# Designing a minibinder against PhoU

The target was the phosphate transport system regulatory protein PhoU from Eubacteriales.

Target sequence: MRNLEPHEGGSGSLLEIVDMMCSAVEAMAGVVRKQAILIEQAEIAGAVFDDDLSEARKQLETDLDKIEYKMRRL

Starting binder: IPEQIAEQEDALEDIIDQLARLKRRHPVPRSYIRILVRAIERTIDYLGRIVAKAPISRRTRRAFQRELRRLRRKARRLL

Structure prediction before any mutation:
Amino acid sequence: MRNLEPHEGGSGSLLEIVDMMCSAVEAMAGVVRKQAILIEQAEIAGAVFDDDLSEARKQLETDLDKIEYKMRRL
Amino acid sequence: IPEQIAEQEDALEDIIDQLARLKRRHPVPRSYIRILVRAIERTIDYLGRIVAKAPISRRTRRAFQRELRRLRRKARRLL
């Protein structure tokens, strides 16, 4: 932000806020993606999960993507 | 399997800590904090569903479940 001035609107702070929030959402998405792998490994070892678990994970991934999109439009 | 679960619990705590630092440094709108905490809670709930059925000992399962409850409380303190 090389064209920013220390006037009303301290824009450097907003960019840091958006960047940190998006980083947190991306980290959550990474956790959710790794959970798919963990489910597969557990199923191979004999675990039986509820029928809707895969859909629930996909919905969570979709919702995280929507949250990040909204935050980048701040 | 236990190592992967522990890694995910650690990652979730790192995320919560990152948000706590953000909130201390900046006036983040409450609506955004609420959205992020809800997302964390959903991720915790999903991991809890995995932990409930994972092929791990009862003692190990209880330890992971206790940690998830702690993480949820920690996240909700951001509200």

All structures and binding effects described here were predicted by computation, not measured in a laboratory.

## The binder's N-terminus and the patch around target L38

In round 1, the predicted interface for I1->L + I5->E + Q8->F + I35->L was worse than that of the starting design, which remained the parent. Binder I1 and I5 had both rested on target L38; L1 made no stable contact, and E5 hydrogen-bonded to target Q35 instead. Binder F8 added packing on target K34 but lost glutamine's hydrogen bond to Q35, while binder L35 reached beyond target I67 to K70 and M71. The pose shifted and polar links to target S13, E16 and M20 disappeared, so no single cause stood out.

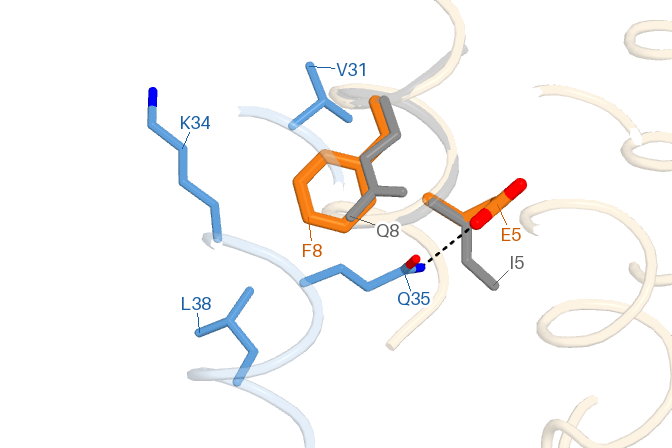
Q8->F and I5->E near target V31, K34, Q35 and L38, with the old binder laid onto the new pose, old side chains gray, new ones orange and target residues blue. Dashes in these pictures mark polar contacts in a single prediction; a bond that most other predictions lack is treated as absent in the text.

Carrying I1->G + I15->L + H26->R + I50->Y, the round 2 binder was predicted to attach far less firmly, and the parent stayed. Glycine gave up the contacts with target L38 and A42. Binder L15 traded target A27 for A24, R26 kept the hydrogen bond to target S13 but left E16, and Y50 exchanged target Q35 for A42. Lost N-terminal packing or the bulkier tyrosine may have contributed.

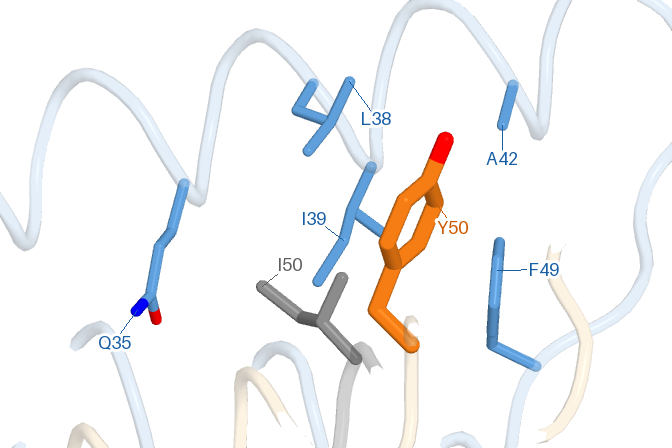
I50->Y among target Q35, L38, I39, A42 and F49.

The L22->Y + I40->F + I50->M + P55->A variant of round 3 was expected to bind far less tightly than the parent and was dropped. In the parent, L22 had touched target I17 and M20, I40 target M28, I50 the patch around target I39, and P55 target A42 and A45. The variant could not be placed reliably, leaving its contacts unknown. Two new aromatic rings may have crowded the interface.

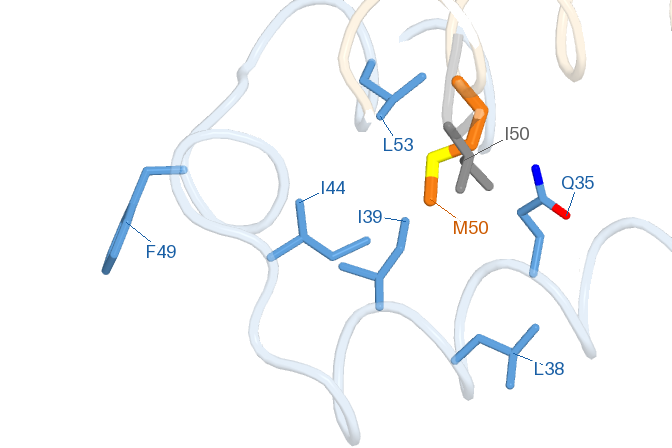
I50->M with target Q35, L38, I39 and F49.

## Around target V31, K34 and Q35

In round 4, the modelled interface for A11->E was better than the parent's, and the substitution was carried forward. Alanine had only grazed target V31. The longer glutamate lay against target V31 and K34 and formed a salt bridge with the lysine, which apparently outweighed binder Q8's lost packing on target Q35.

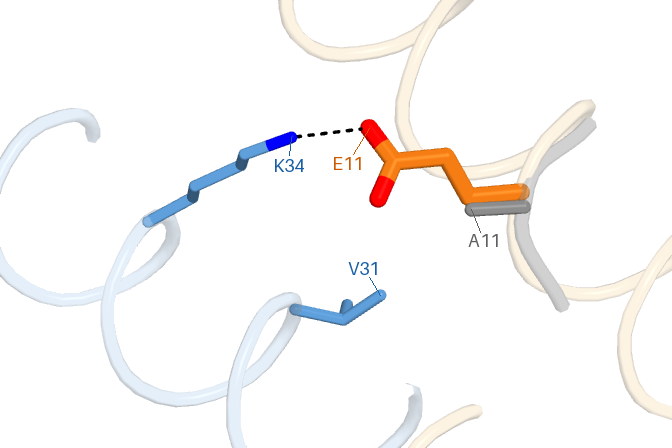
A11->E beside target V31 and K34.

With I5->F + L19->V + T43->R + A54->Q in round 5, the binder was predicted to hold far less firmly, so the parent stood. Binder I5 and A54 had brushed target L38 and F49, respectively, and L19 had met target A24. Binder T43 had sat against target V31, with a backbone hydrogen bond to Q35. No trustworthy pose emerged. A long, charged arginine in that largely nonpolar spot was a plausible cause, but it was not tested alone.

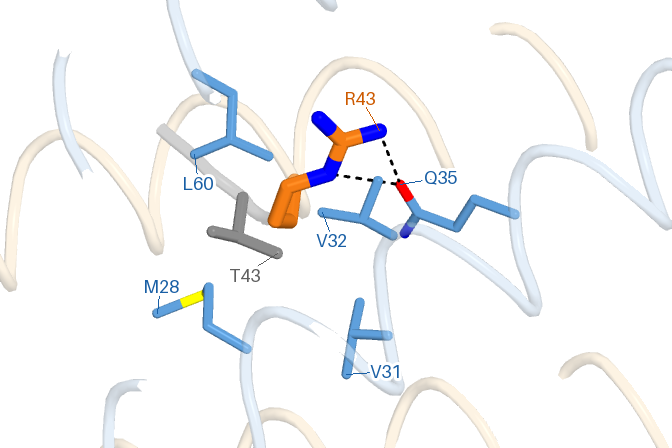
T43->R with target M28, V31, V32, Q35 and L60.

Round 6's T43->V variant was expected to bind more tightly than the parent and replaced it. Valine resembles threonine in shape but has a methyl in place of the hydroxyl. It kept the contact with target V31 and the backbone hydrogen bond to Q35, and added target V32 and L60. A fully nonpolar side chain probably suited these neighbors better, even though binder L19 lost touch with target A24.

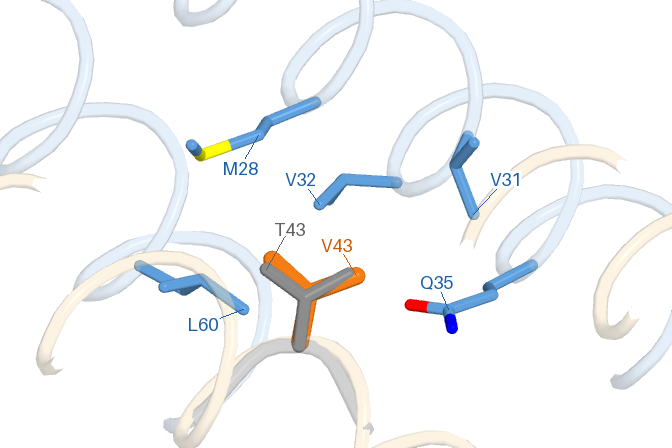
T43->V among target M28, V31, V32, Q35 and L60.

In round 7, the computed interface for E7->M was about equal to the parent's, and E7 was retained. The glutamate had formed a salt bridge with target K34, whereas methionine found no lasting partner. That bridge may have been dispensable because binder E11 paired with the same lysine.

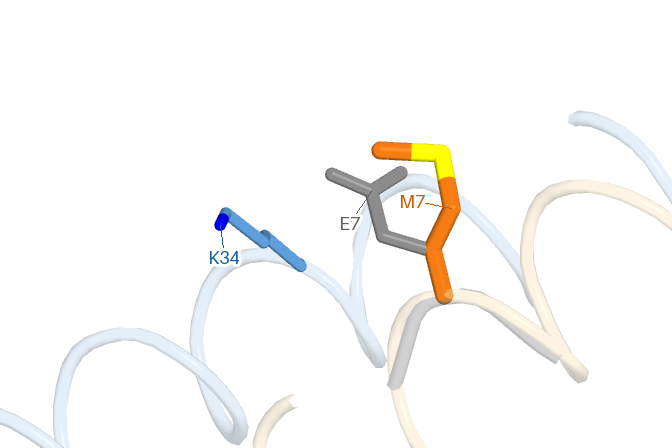
E7->M near target K34.

## The two helices and their connecting loop

Carrying Q18->F + H26->F + P29->A + Y46->N, the round 8 binder was predicted to attach more firmly and became the parent. Binder Q18 had only skimmed target S23 and A24; F18 packed against both, plus L4 and M20. In the loop, H26 had touched target I17, while F26 covered target S13, E16, I17 and M20. Binder A29 brushed target I17, where proline had made no stable contact.

On helix 2, Y46 had spanned target Q35, I39, L53, A56 and R57 and hydrogen-bonded to the L53 backbone, but N46 kept only the L53 packing. The new rings around target M20 may have supplied the gain, although none of the four substitutions was isolated.

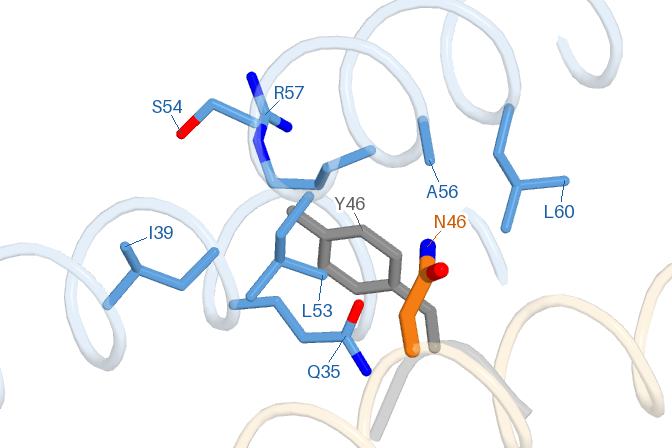
Y46->N with target Q35, I39, L53, A56 and R57.

The N46->F variant of round 9 was expected to bind about as well as the parent, which kept N46. Phenylalanine extended the contact from target L53 alone to I39, A56, R57 and L60, while binder V43 lost its backbone hydrogen bond to target Q35. These effects may have cancelled, or filling this space may simply have mattered little.

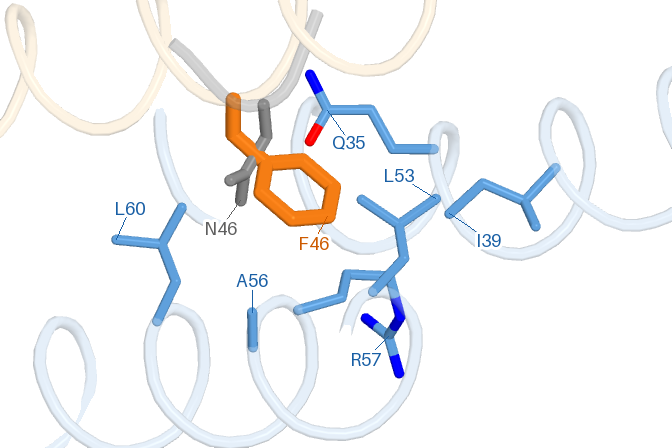
N46->F among target I39, L53, A56, R57 and L60.

In round 10, the predicted interface for I40->L roughly matched the parent's, and the substitution was not adopted. Both isomers rested on target M28, suggesting that this site accepted either branching pattern. New contacts from binder V43 to target M28 and binder P55 to target A45 brought no clear benefit.

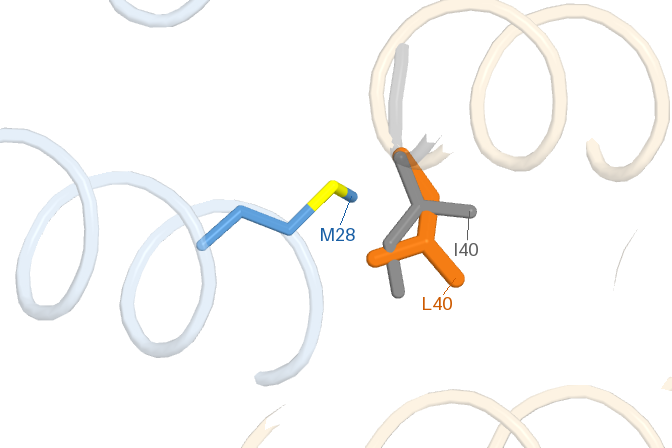
I40->L beside target M28.

## Helix 1 and neighboring positions

With D14->L in round 11, the binder was predicted to attach with about equal firmness, leaving the parent unchanged. Aspartate had only just reached target M1 and L4, and leucine made no consistent contact. A hydrophobic side chain presumably offered little without a surface to bury itself against.

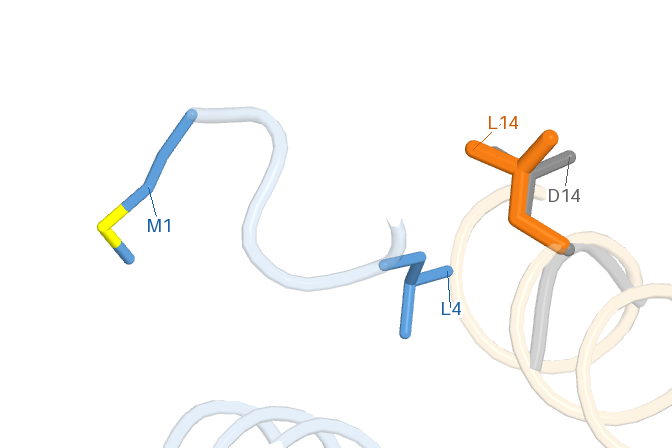
D14->L near target M1 and L4.

Round 12's I1->W + Q8->A + R25->K + R42->Y variant was expected to bind far less tightly than the parent and was discarded. Binder W1 kept the contacts with target L38, Q41 and A42, and K25 preserved the salt bridge to target E16. However, A8 lost the hydrogen bond to target Q35 and most of the V31 packing. Binder Y42 stayed on target L60 but could not replace arginine's salt bridge to D63. These polar losses may have mattered, as may binder Y32's separation from target M71 and L74.

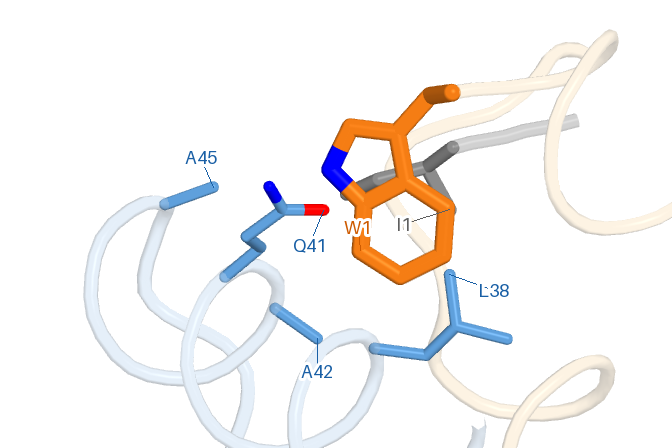
I1->W with target L38, Q41, A42 and A45.

In round 13, the modelled interface for Q8->H + E11->I + I15->L + F26->H was worse than that of the parent, which was kept. Binder H8 packed more widely but lost the hydrogen bond to target Q35, and I11 touched target V31 and K34 without a salt bridge. Binder L15 added target A24, while H26 gained a hydrogen bond to target E16 but released M20. The extra packing along helix 1 apparently did not make up for the losses.

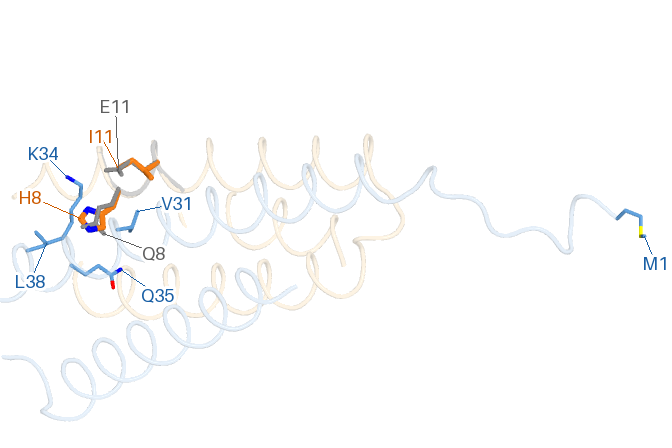
Q8->H and E11->I near target V31, K34, Q35 and L38.

Carrying Q8->K + I15->Y + F26->P + A39->L, the round 14 binder was predicted to attach far less firmly and was set aside. Binder K8 lost the hydrogen bond to target Q35 and put a positive charge beside target K34. Binder Y15 kept target A27 and M28 but lost L4, and P26 gave up all of phenylalanine's contacts. Binder L39 packed against target L64 and I67, where alanine had made only glancing contacts. Charge repulsion and the uncovered patch around target I17 were both plausible costs.

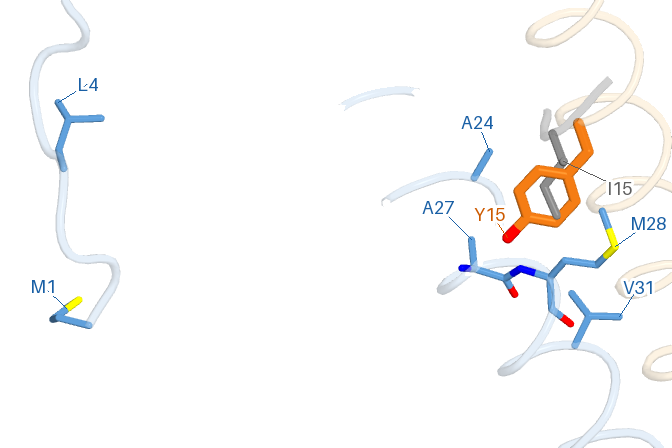
I15->Y among target L4, A24, A27, M28 and V31.

In round 15, the computed interface for D14->E was about level with the parent's, so D14 stayed. Despite its extra length, glutamate did not turn aspartate's faint contacts with target M1 and L4 into stable ones. Together with the leucine result, this suggested that position 14 contributed little.

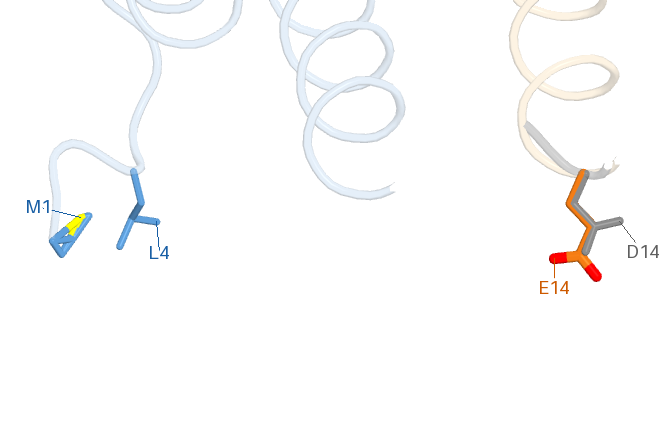
D14->E near target M1 and L4.

The F18->I variant of round 16 was expected to bind about as tightly as the parent and was not carried forward. The ring had covered target L4, M20, S23 and A24, whereas isoleucine only grazed M20 and A24. New packing of binder I15 on target A24 and binder L22 on target I17 may have compensated.

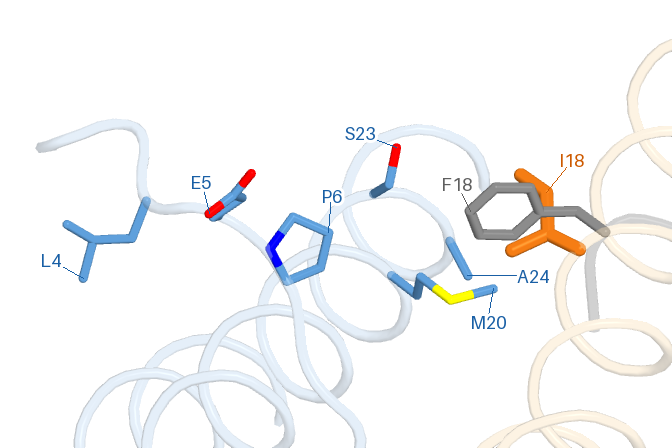
F18->I with target L4, M20, S23 and A24.

With F18->M in round 17, the binder was predicted to hold with much the same firmness, and F18 remained. Methionine kept target S23 and A24 but not L4 or M20, and binder L22 exchanged target M21 for I17. Position 18 therefore did not seem to need a ring, which argued against crediting F18 alone for round 8.

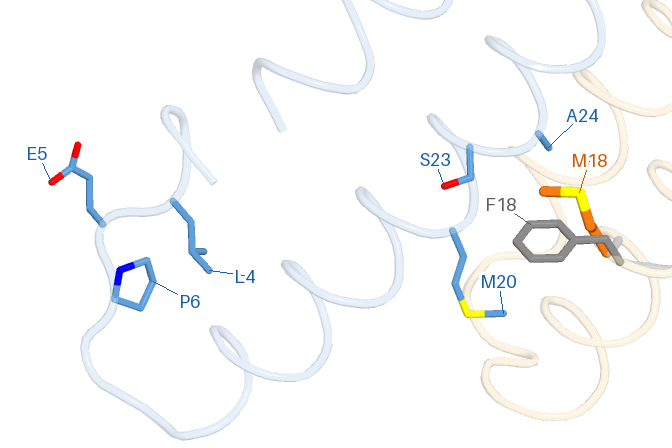
F18->M with target L4, M20, S23 and A24.

In round 18, the predicted interface for E11->R was about equal to that of the parent, which kept E11. Arginine retained the packing on target V31 without the salt bridge to K34, and binder Q8 went from packing on target V31 to hydrogen-bonding with its backbone. Since charge reversal was tolerated, the round 4 gain may have owed more to reaching target V31 than to the negative charge.

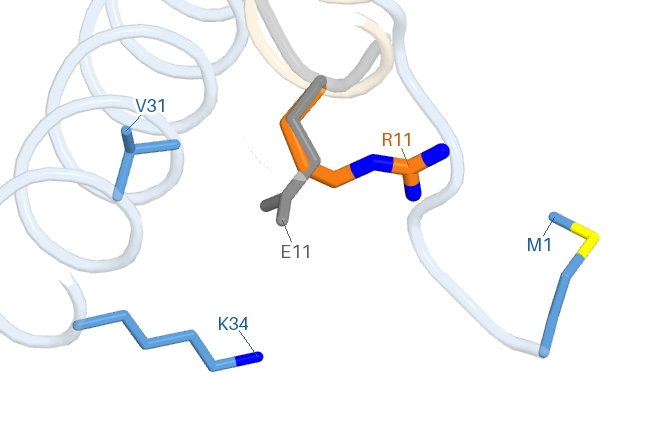
E11->R near target M1, V31 and K34.

## The whole interface

The best design was the one from round 8, carrying A11->E + Q18->F + H26->F + P29->A + T43->V + Y46->N. It was predicted to bind far better than the starting design, and its interface was modelled with confidence.

Final binder: IPEQIAEQEDELEDIIDFLARLKRRFPVARSYIRILVRAIERVIDNLGRIVAKAPISRRTRRAFQRELRRLRRKARRLL

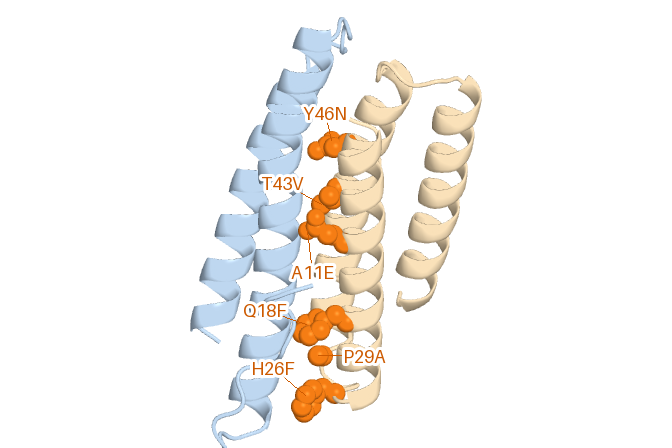
The final complex, with the target pale blue, the binder pale orange and side chains that differ from the start as orange spheres.

The predictions favored a largely nonpolar face across both binder helices. Binder I15, L22, Y32, L36 and I40 covered the methionine-rich surface of target M20, M21, M28 and M71, while binder I1, I50 and P55 covered the patch around target L38 and A42. The clearest single preferences were a small nonpolar valine at binder position 43 and a side chain at 11 long enough to reach target V31. Phenylalanine at 26 covered target I17 and M20, although its support came only from combined substitutions.

The favored design also paired binder Q8 with target Q35, R25 with target E16, R42 with target D63 and R49 with target D52. Binder positions 7, 14, 18, 40 and 46 tolerated the single substitutions tried without improving.

Every combination that replaced binder I1, Q8, I15 or I50 was predicted to bind less well, so those residues looked safest left alone. With the same caution about combined substitutions, the predictions favored avoiding arginine at binder position 43, proline at 26, lysine at 8 beside target K34, and loss of the salt bridge to target D63.